# Mutating a nanobody against a Corynebacterium helix-turn-helix protein

The starting design is a 125-residue nanobody (VHH) that rests its CDR2 and CDR3 loops on a mostly helical surface of its target, a DNA-binding helix-turn-helix protein from Corynebacterium. Nothing here is measured in a lab: every structure and outcome is a computed prediction.

Target sequence, possibly one domain of the protein: MLNIMGSRSRNDVGAFGKIVAEILNDARLNHNVSQLQLQESTGISQSQLSKQLRGIRAINLDELEAICATLSISVKEVLILAEAKLDATRKA

Starting nanobody: QVQLVESGGGSVQAGGSLRLSCAASGYTDSIVVLGWFRQAPGKEREGVAALLINLGITYYADSVKGRFTVSLDNAKNTVYLQMNSLKPEDTALYYCAAAEKYSYDQLDPGSLDYWGQGTQVTVSA

Predicted starting complex, target first:
Amino acid sequence: MLNIMGSRSRNDVGAFGKIVAEILNDARLNHNVSQLQLQESTGISQSQLSKQLRGIRAINLDELEAICATLSISVKEVLILAEAKLDATRKA
Amino acid sequence: QVQLVESGGGSVQAGGSLRLSCAASGYTDSIVVLGWFRQAPGKEREGVAALLINLGITYYADSVKGRFTVSLDNAKNTVYLQMNSLKPEDTALYYCAAAEKYSYDQLDPGSLDYWGQGTQVTVSA
């Protein structure tokens, strides 16, 4: 079951997803949360988190919510910042 | 509608430390970015450090990474800049600034809505 939902065949994460990943990793580092601590709280393996936070593997909505909850940050705020960064690159 | 007042500037010898403070007042509920900027004589104003209040993310100019730390006391609406290992090149007028919206680059002076009057930092060799 999870393989169907999580086994997309390509590694291409779009510009928005890469921006979100960067924001999440910046927040993680600033909150002094290790990838191991994220694994323990979210249930996402450290190997998968490493790829997701580097923008190599997609982050689905439930994973995004779990990561944000662990970091005590709002999904809404992450997405607002991500949109601002994306909009600026498109208007340039 | 938002007022920013800096303090803590002064003169120090190279290698020393200073801590700047910026008290924010007025309609602060909408502020999402607080930052420190500086302008040396004959230079353009440049970003030093920024804090994204609701995300707990900080950004630093490459020239100050590892030496400067920005932090926030939410209870006092006060942002601080701890400056360690100061160099003569850090001599400048330091400004506190704030924004109600995120931008691509929170260290770009053009991204900020409100500005303080600045506090002078002078680092002698």
């Amino acid at each position: 079951m999870l393989n169907i939902m999580g086994s997309r065949s390509r590694n291409d994460v779009g510009a928005f997803g890469k921006i979100v990943a960067e924001i999440l990793n910046d927040a993680r580092l600033n909150h002094n949360v290790s990838q191991l601590q994220l694994q323990e709280s979210t249930g996402i393996s450290q190997s998968q988190l490493s790829k997701q936070l580097r923008g190599i593997r997609a982050i689905n909505l439930d994973e995004l919510e779990a990561i944000c909850a662990t970091l005590s940050i709002s999904v809404k705020e992450v997405l607002i910042l991500a949109e601002a960064k994306l909009d600026a690159t498109r208007k340039a | 509608q938002v007022q920013l007042v800096e303090s803590g500037g002064g003169s120090v010898q190279a290698g020393g430390s200073l801590r700047l403070s910026c008290a924010a007042s007025g309609y602060t509920d909408s502020i999402v970015v607080l930052g420190w900027f500086r302008q040396a004589p004959g230079k353009e104003r440049e970003g030093v450090a920024a804090l994204l209040i609701n995300l707990g993310i900080t950004y630093y100019a490459d020239s100050v990474k590892g030496r400067f730390t920005v932090s926030l006391d939410n209870a006092k609406n006060t942002v601080y800049l701890q400056m360690n290992s100061l160099k003569p090149e850090d001599t400048a007028l330091y400004y506190c600034a704030a924004a109600e919206k995120y931008s691509y680059d929170q260290l770009d002076p053009g991204s900020l809505d409100y500005w303080g009057q600045g506090t002078q930092v002078t680092v002698s060799a």

Numbering runs sequentially along each chain, not by an antibody scheme. In the binder's CDR2, L55 nestles among target I73, E77, V78 and L81, while L52 leans on target L81 and N54 on target E77. Binder I57 lies against target D26 and A27, and binder T58 hydrogen-bonds to target N30.

In CDR3, Y102 hydrogen-bonds to target E77 and covers target I80 and L81. Binder Y104 lies along target K85, A88 and T89, with a backbone hydrogen bond to K85. Each candidate makes one mutation in the running best, which at first is this starting nanobody.

## G56Y

Is binding up, down or flat after G56Y?

Prediction: Down. The CDR2 glycine only grazes target N30 and H31, and tyrosine adds no real contact despite its size. The contacts do not explain the drop, though the loop may rely on glycine's backbone freedom. G56 stays.

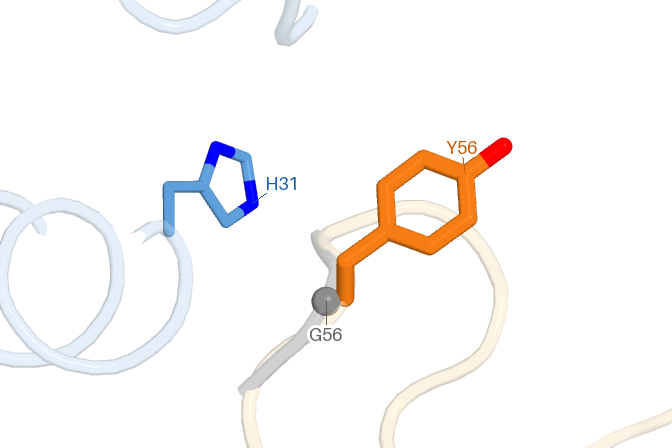
G56Y beside target H31, with the old side chain in gray, the new one in orange and the target's residues in blue. In every panel, a dashed line is a polar contact in that particular model; a bond that most other predictions lack is treated as absent in the text.

## L55V

Where does L55V stand relative to the running best in binding the target?

Prediction: Far behind. Leucine reaches target I73, E77, V78 and L81, whereas valine meets only E77. Valine is also hydrophobic, but it is a carbon shorter and branches next to the backbone, so it probably cannot reach into this nonpolar patch. L55 is kept.

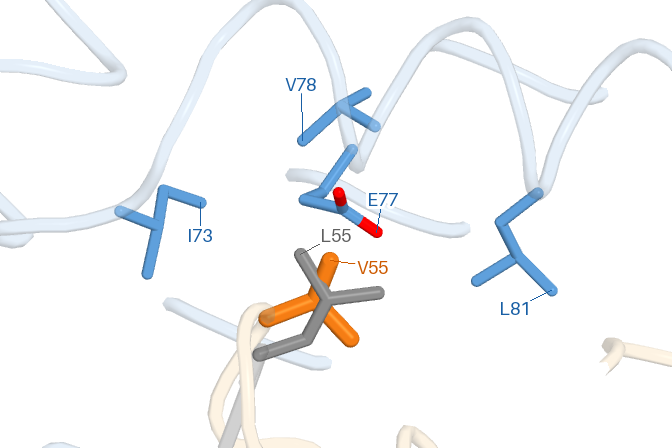
L55V with target I73, E77, V78 and L81.

## L55R

Should L55R be considered a gain-of-binding mutation?

Prediction: No, it loses a great deal of binding. The candidate cannot be placed reliably on the target, so its contacts are unknown. Leucine's neighbors include target I73, V78 and L81, and burying a long, charged arginine among them is likely to be costly. The mutation is dropped.

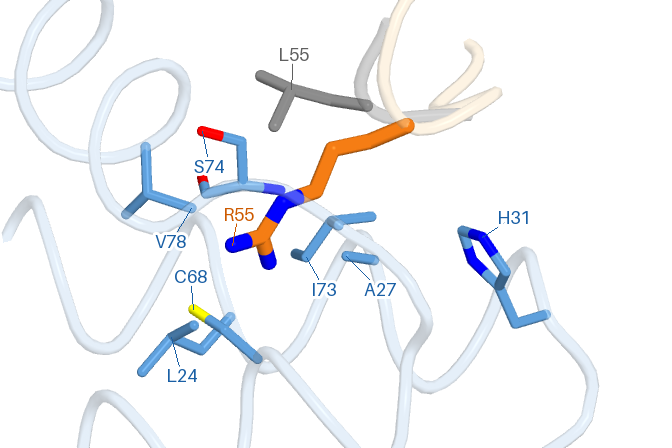
L55R laid onto the earlier design's pose, with target L24, A27, H31, C68, I73, S74 and V78.

## L52W

Does L52W help or hurt?

Prediction: It hurts badly. Binder L52 makes a hydrophobic contact with target L81, and with tryptophan there the complex has no dependable arrangement. The large indole ring may not fit a space that suits leucine. The starting design remains the running best.

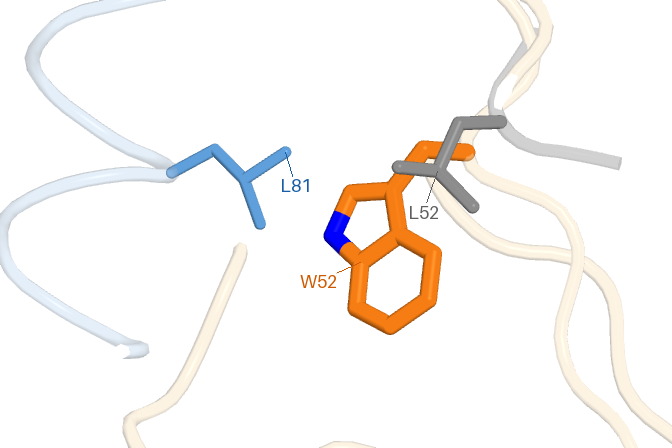
L52W with target L81.

## N54K

What is the binding outcome of N54K?

Prediction: An improvement. Asparagine and lysine both lie against target E77, and elsewhere binder Y59 gains a hydrogen bond to target D26. A positive charge beside the acidic glutamate plausibly helps, although no salt bridge is evident. N54K joins the running best.

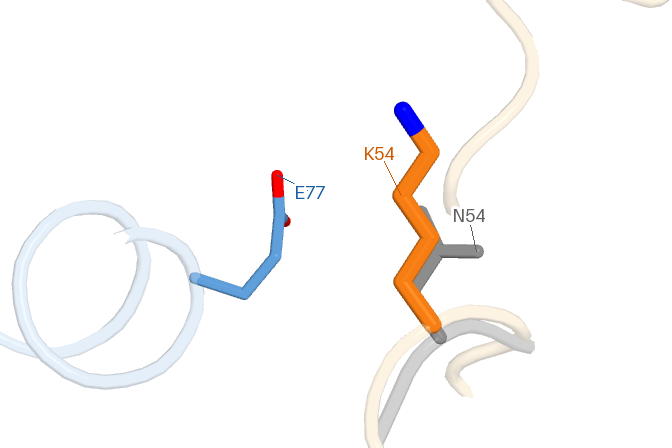
N54K with target E77.

## Y102R

After Y102R, does the nanobody bind the target more or less avidly?

Prediction: Far less avidly, it seems. Tyrosine supplies both a hydrogen bond to target E77 and a broad surface for target I80 and L81. Arginine could in principle pair with the glutamate, but this candidate yields no trustworthy pose. Its charged group may be a poor substitute for a ring over those nonpolar residues. Y102 stays.

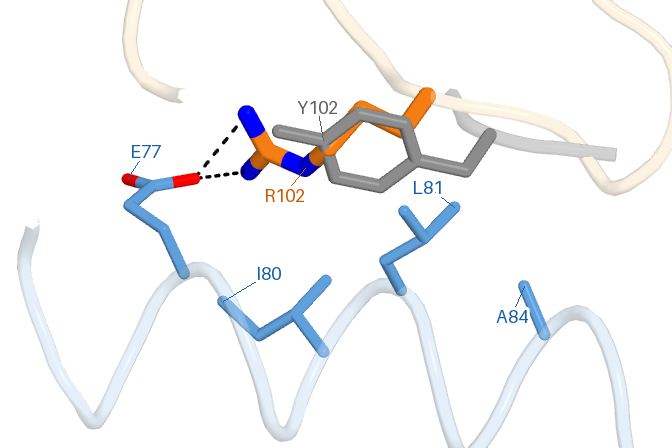
Y102R with target E77, I80, L81 and A84.

## S103F

Up, down or flat: where does binding go after S103F?

Prediction: Flat. This CDR3 serine only brushes target L81 and K85, and phenylalanine finds no lasting partner. Extra hydrophobic surface presumably offers little unless it meets the target. The running best is unchanged.

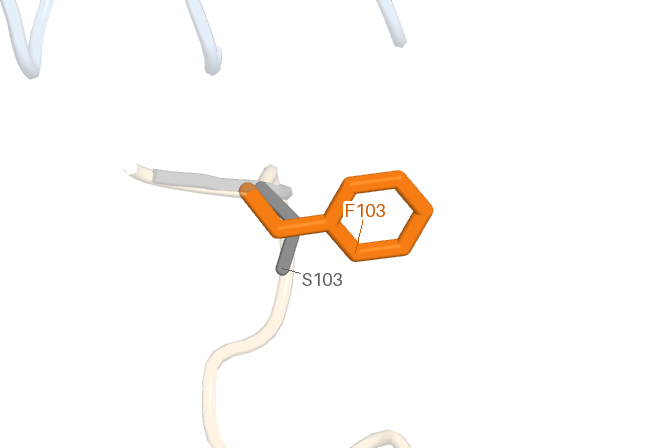
S103F, with no target residue close enough to be drawn.

## T58A

How does T58A compare with the running best in binding the target?

Prediction: It comes out ahead. Alanine gives up threonine's side-chain hydrogen bond to target N30 but keeps the backbone one, and binder Y59 now also presses against target D26. The hydroxyl appears dispensable, perhaps because water satisfies it equally well, and a smaller residue may let its neighbor settle closer. T58A is carried forward with N54K.

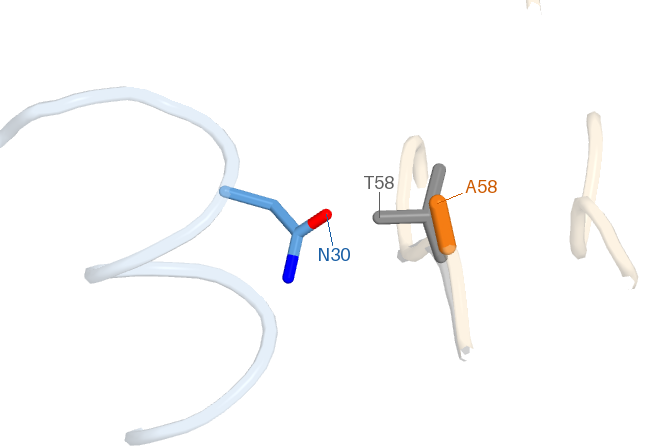
T58A with target N30.

## A58F

Does A58F count as a gain-of-binding mutation?

Prediction: No, it loses binding. Phenylalanine keeps the backbone hydrogen bond to target N30 and adds packing against that residue, while binder L55 gains a backbone hydrogen bond to target H31. These additions do not account for the loss. Since alanine outperforms both threonine and phenylalanine, the position seems to prefer a small side chain. A58 is kept.

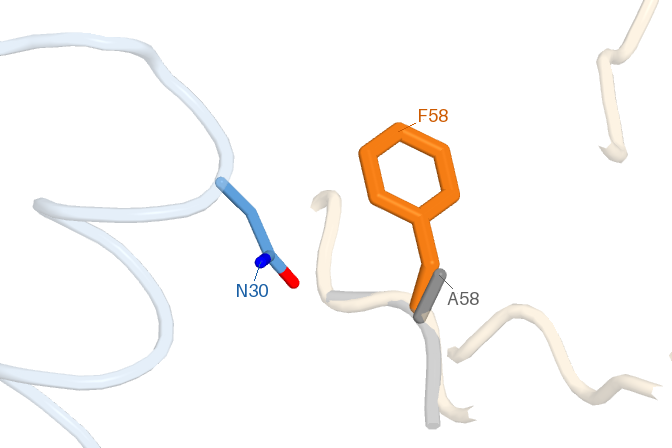
A58F with target N30.

## Y102L

Does Y102L help or hurt binding?

Prediction: It hurts greatly. In the running best, tyrosine hydrogen-bonds to target E77 and lies across E77, I80 and L81. Leucine holds only L81. Elsewhere, binder Y59 loses its hydrogen bond and packing with target D26, and binder Y104 loses its backbone hydrogen bond to target K85. Hydrophobicity alone seems insufficient here, and the distant losses suggest that tyrosine helps seat both loops. The mutation is discarded.

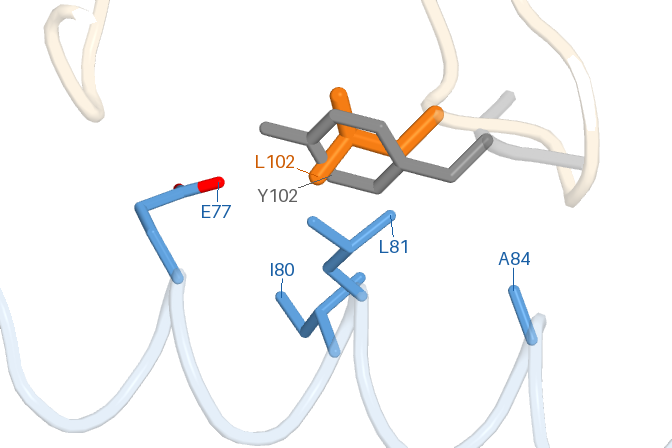
Y102L with target E77, I80, L81 and A84.

## I57W

What happens to binding with I57W?

Prediction: A reduction. Isoleucine rests on target D26 and A27, while tryptophan spreads over target I23, A27, N30 and I73. Meanwhile binder L52 loses target L81, binder L55 loses target I73, and binder A58 loses its backbone hydrogen bond to target N30. The big ring appears to win its contacts by dislodging the rest of CDR2. I57 stays.

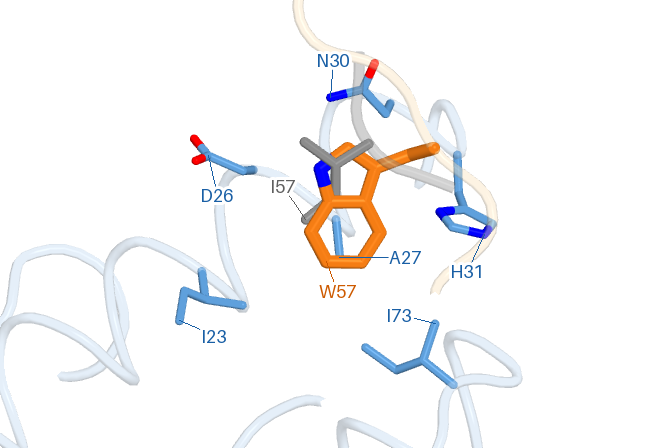
I57W with target I23, D26, A27, N30, H31 and I73.

## K101R

After K101R, is the target bound more or less avidly?

Prediction: Apparently neither; binding looks unchanged. Neither lysine nor arginine keeps up a contact with the target from this CDR3 position, and the swap preserves the positive charge, which probably explains the lack of effect. The running best keeps K101.

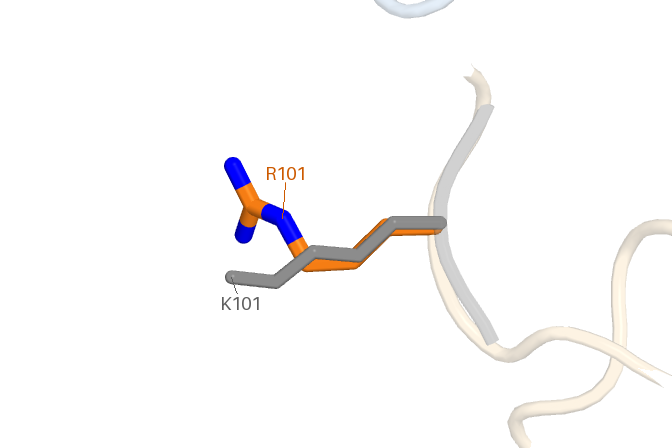
K101R, with no target residue near enough to be shown.

## Q106M

Is binding up, down or flat with Q106M?

Prediction: Flat. Glutamine and methionine each just skim target L81 from CDR3. Binder Y59 loses its hydrogen bond and packing with target D26 at no clear cost, a reason for caution in crediting those contacts with the earlier gains. Q106M is not carried forward.

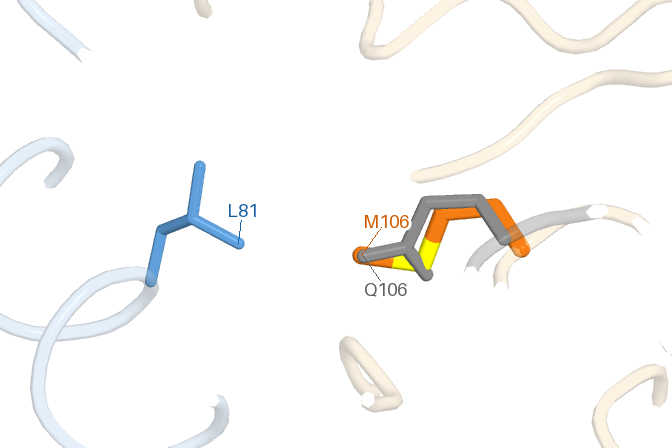
Q106M with target L81.

## Y102H

Where does Y102H stand against the running best in binding the target?

Prediction: Behind. Histidine retains the hydrogen bond to target E77 and the contact with L81, but loses tyrosine's packing against target E77 and I80. Binder Y59 also stops packing against target D26. The setback is milder than with arginine or leucine, suggesting that a smaller hydrogen-bonding ring does part of tyrosine's job. Y102 remains.

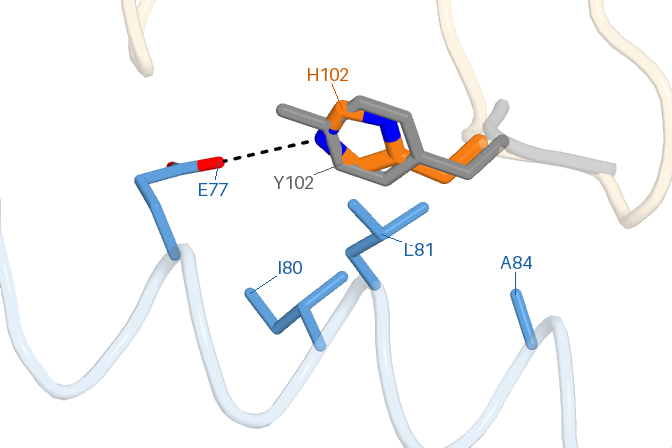
Y102H with target E77, I80, L81 and A84.

## Y104G

Should Y104G be considered a gain-of-binding mutation?

Prediction: Yes, it gains binding. In the running best, tyrosine lies against target K85 and A88 and has a backbone hydrogen bond to K85. Glycine only grazes target A84, K85 and A88, and binder Y102 also loses its packing against target E77. The contacts leave the gain unexplained, though glycine might let CDR3 adopt a less strained shape. Y104G joins N54K and T58A in the running best.

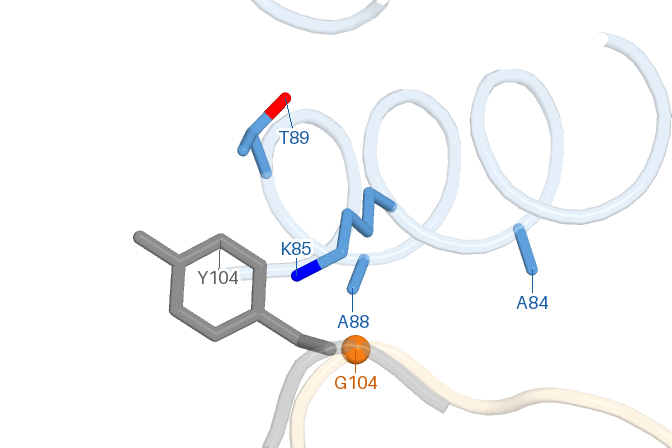
Y104G with target A84, K85, A88 and T89.

## V32T

Does V32T help or hurt?

Prediction: Neither. This CDR1 valine scarcely reaches target E77, and the similarly shaped but more polar threonine makes no persistent contact. The position seems too peripheral for so small a change to matter. V32 stays.

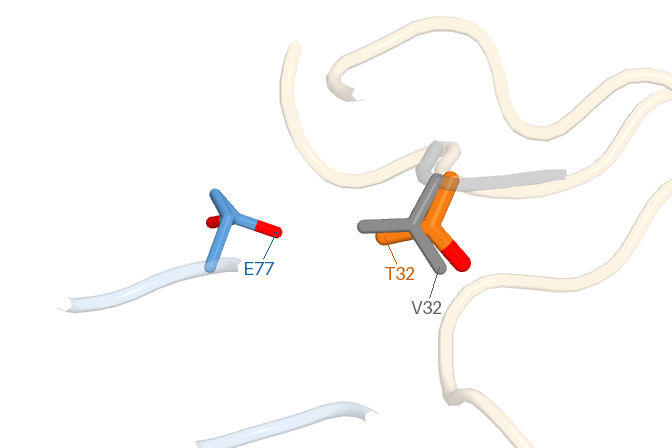
V32T with target E77.

## L55S

What is the binding outcome of L55S?

Prediction: A large reduction. Leucine's fit among target I73, E77, V78 and L81 gives way to a complex with no reliable pose. Serine is probably too small and too polar for the patch. Together with valine and arginine, it suggests that both reach and hydrophobicity matter here. L55 is retained.

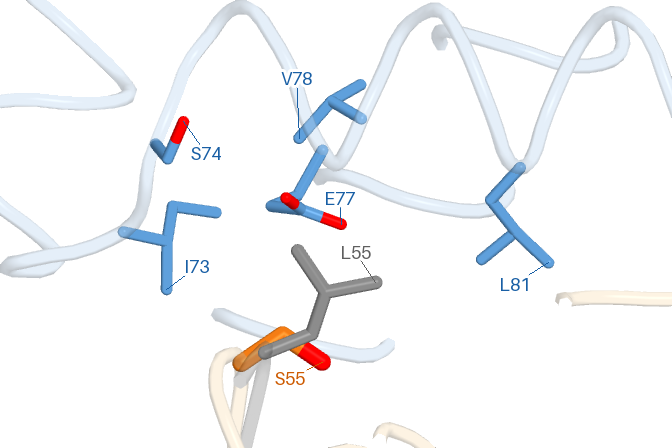
L55S with target I73, S74, E77, V78 and L81.

## K54D

After K54D, does the nanobody hold the target more or less avidly?

Prediction: Less avidly, it seems. Aspartate lies against target E77 as lysine does, but brings a negative charge close to the glutamate's own. Repulsion is the likely cause, and charge would also explain why lysine outperforms neutral asparagine. K54 stays.

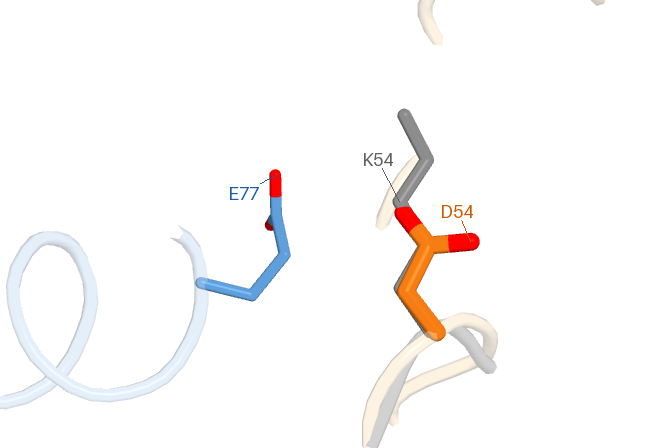
K54D with target E77.

## The design with N54K, T58A and Y104G

The best design overall carries N54K, T58A and Y104G. It is predicted to bind far better than the starting nanobody, and its interface is modelled with confidence.

Final sequence: QVQLVESGGGSVQAGGSLRLSCAASGYTDSIVVLGWFRQAPGKEREGVAALLIKLGIAYYADSVKGRFTVSLDNAKNTVYLQMNSLKPEDTALYYCAAAEKYSGDQLDPGSLDYWGQGTQVTVSA

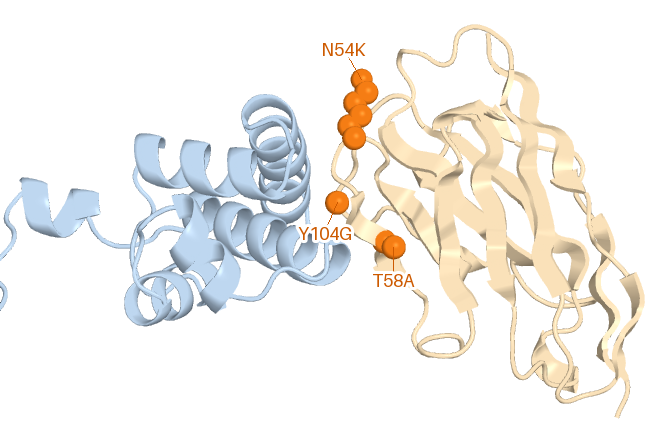
The whole final complex, with the target in pale blue, the binder in pale orange and the side chains that differ from the start as orange spheres.

## What this target wants from a binder

The predictions favor an interface built on binder L55 and Y102. Position 55 wants a hydrophobic side chain with leucine's reach, to meet target I73, V78 and L81. Position 102 does best with tyrosine, which covers target I80 and L81 while hydrogen-bonding to target E77. Medium-sized aliphatic residues support them, with binder L52 on target L81 and binder I57 on target D26 and A27.

Around that core, the predictions favor a positive charge at binder position 54 beside target E77, and a small residue at 58 that keeps the backbone hydrogen bond to target N30. Glycine is preferred to tyrosine at binder positions 56 and 104, for reasons the contacts do not reveal. The mutations tried at 32, 101, 103 and 106 make little difference.

The computed outcomes argue against shortening binder L55 or making it polar or charged, replacing Y102 with arginine, leucine or histidine, and placing an acidic residue next to target E77. They also argue against bulky aromatics at binder positions 52, 56, 57 and 58, even where the ring adds contacts of its own.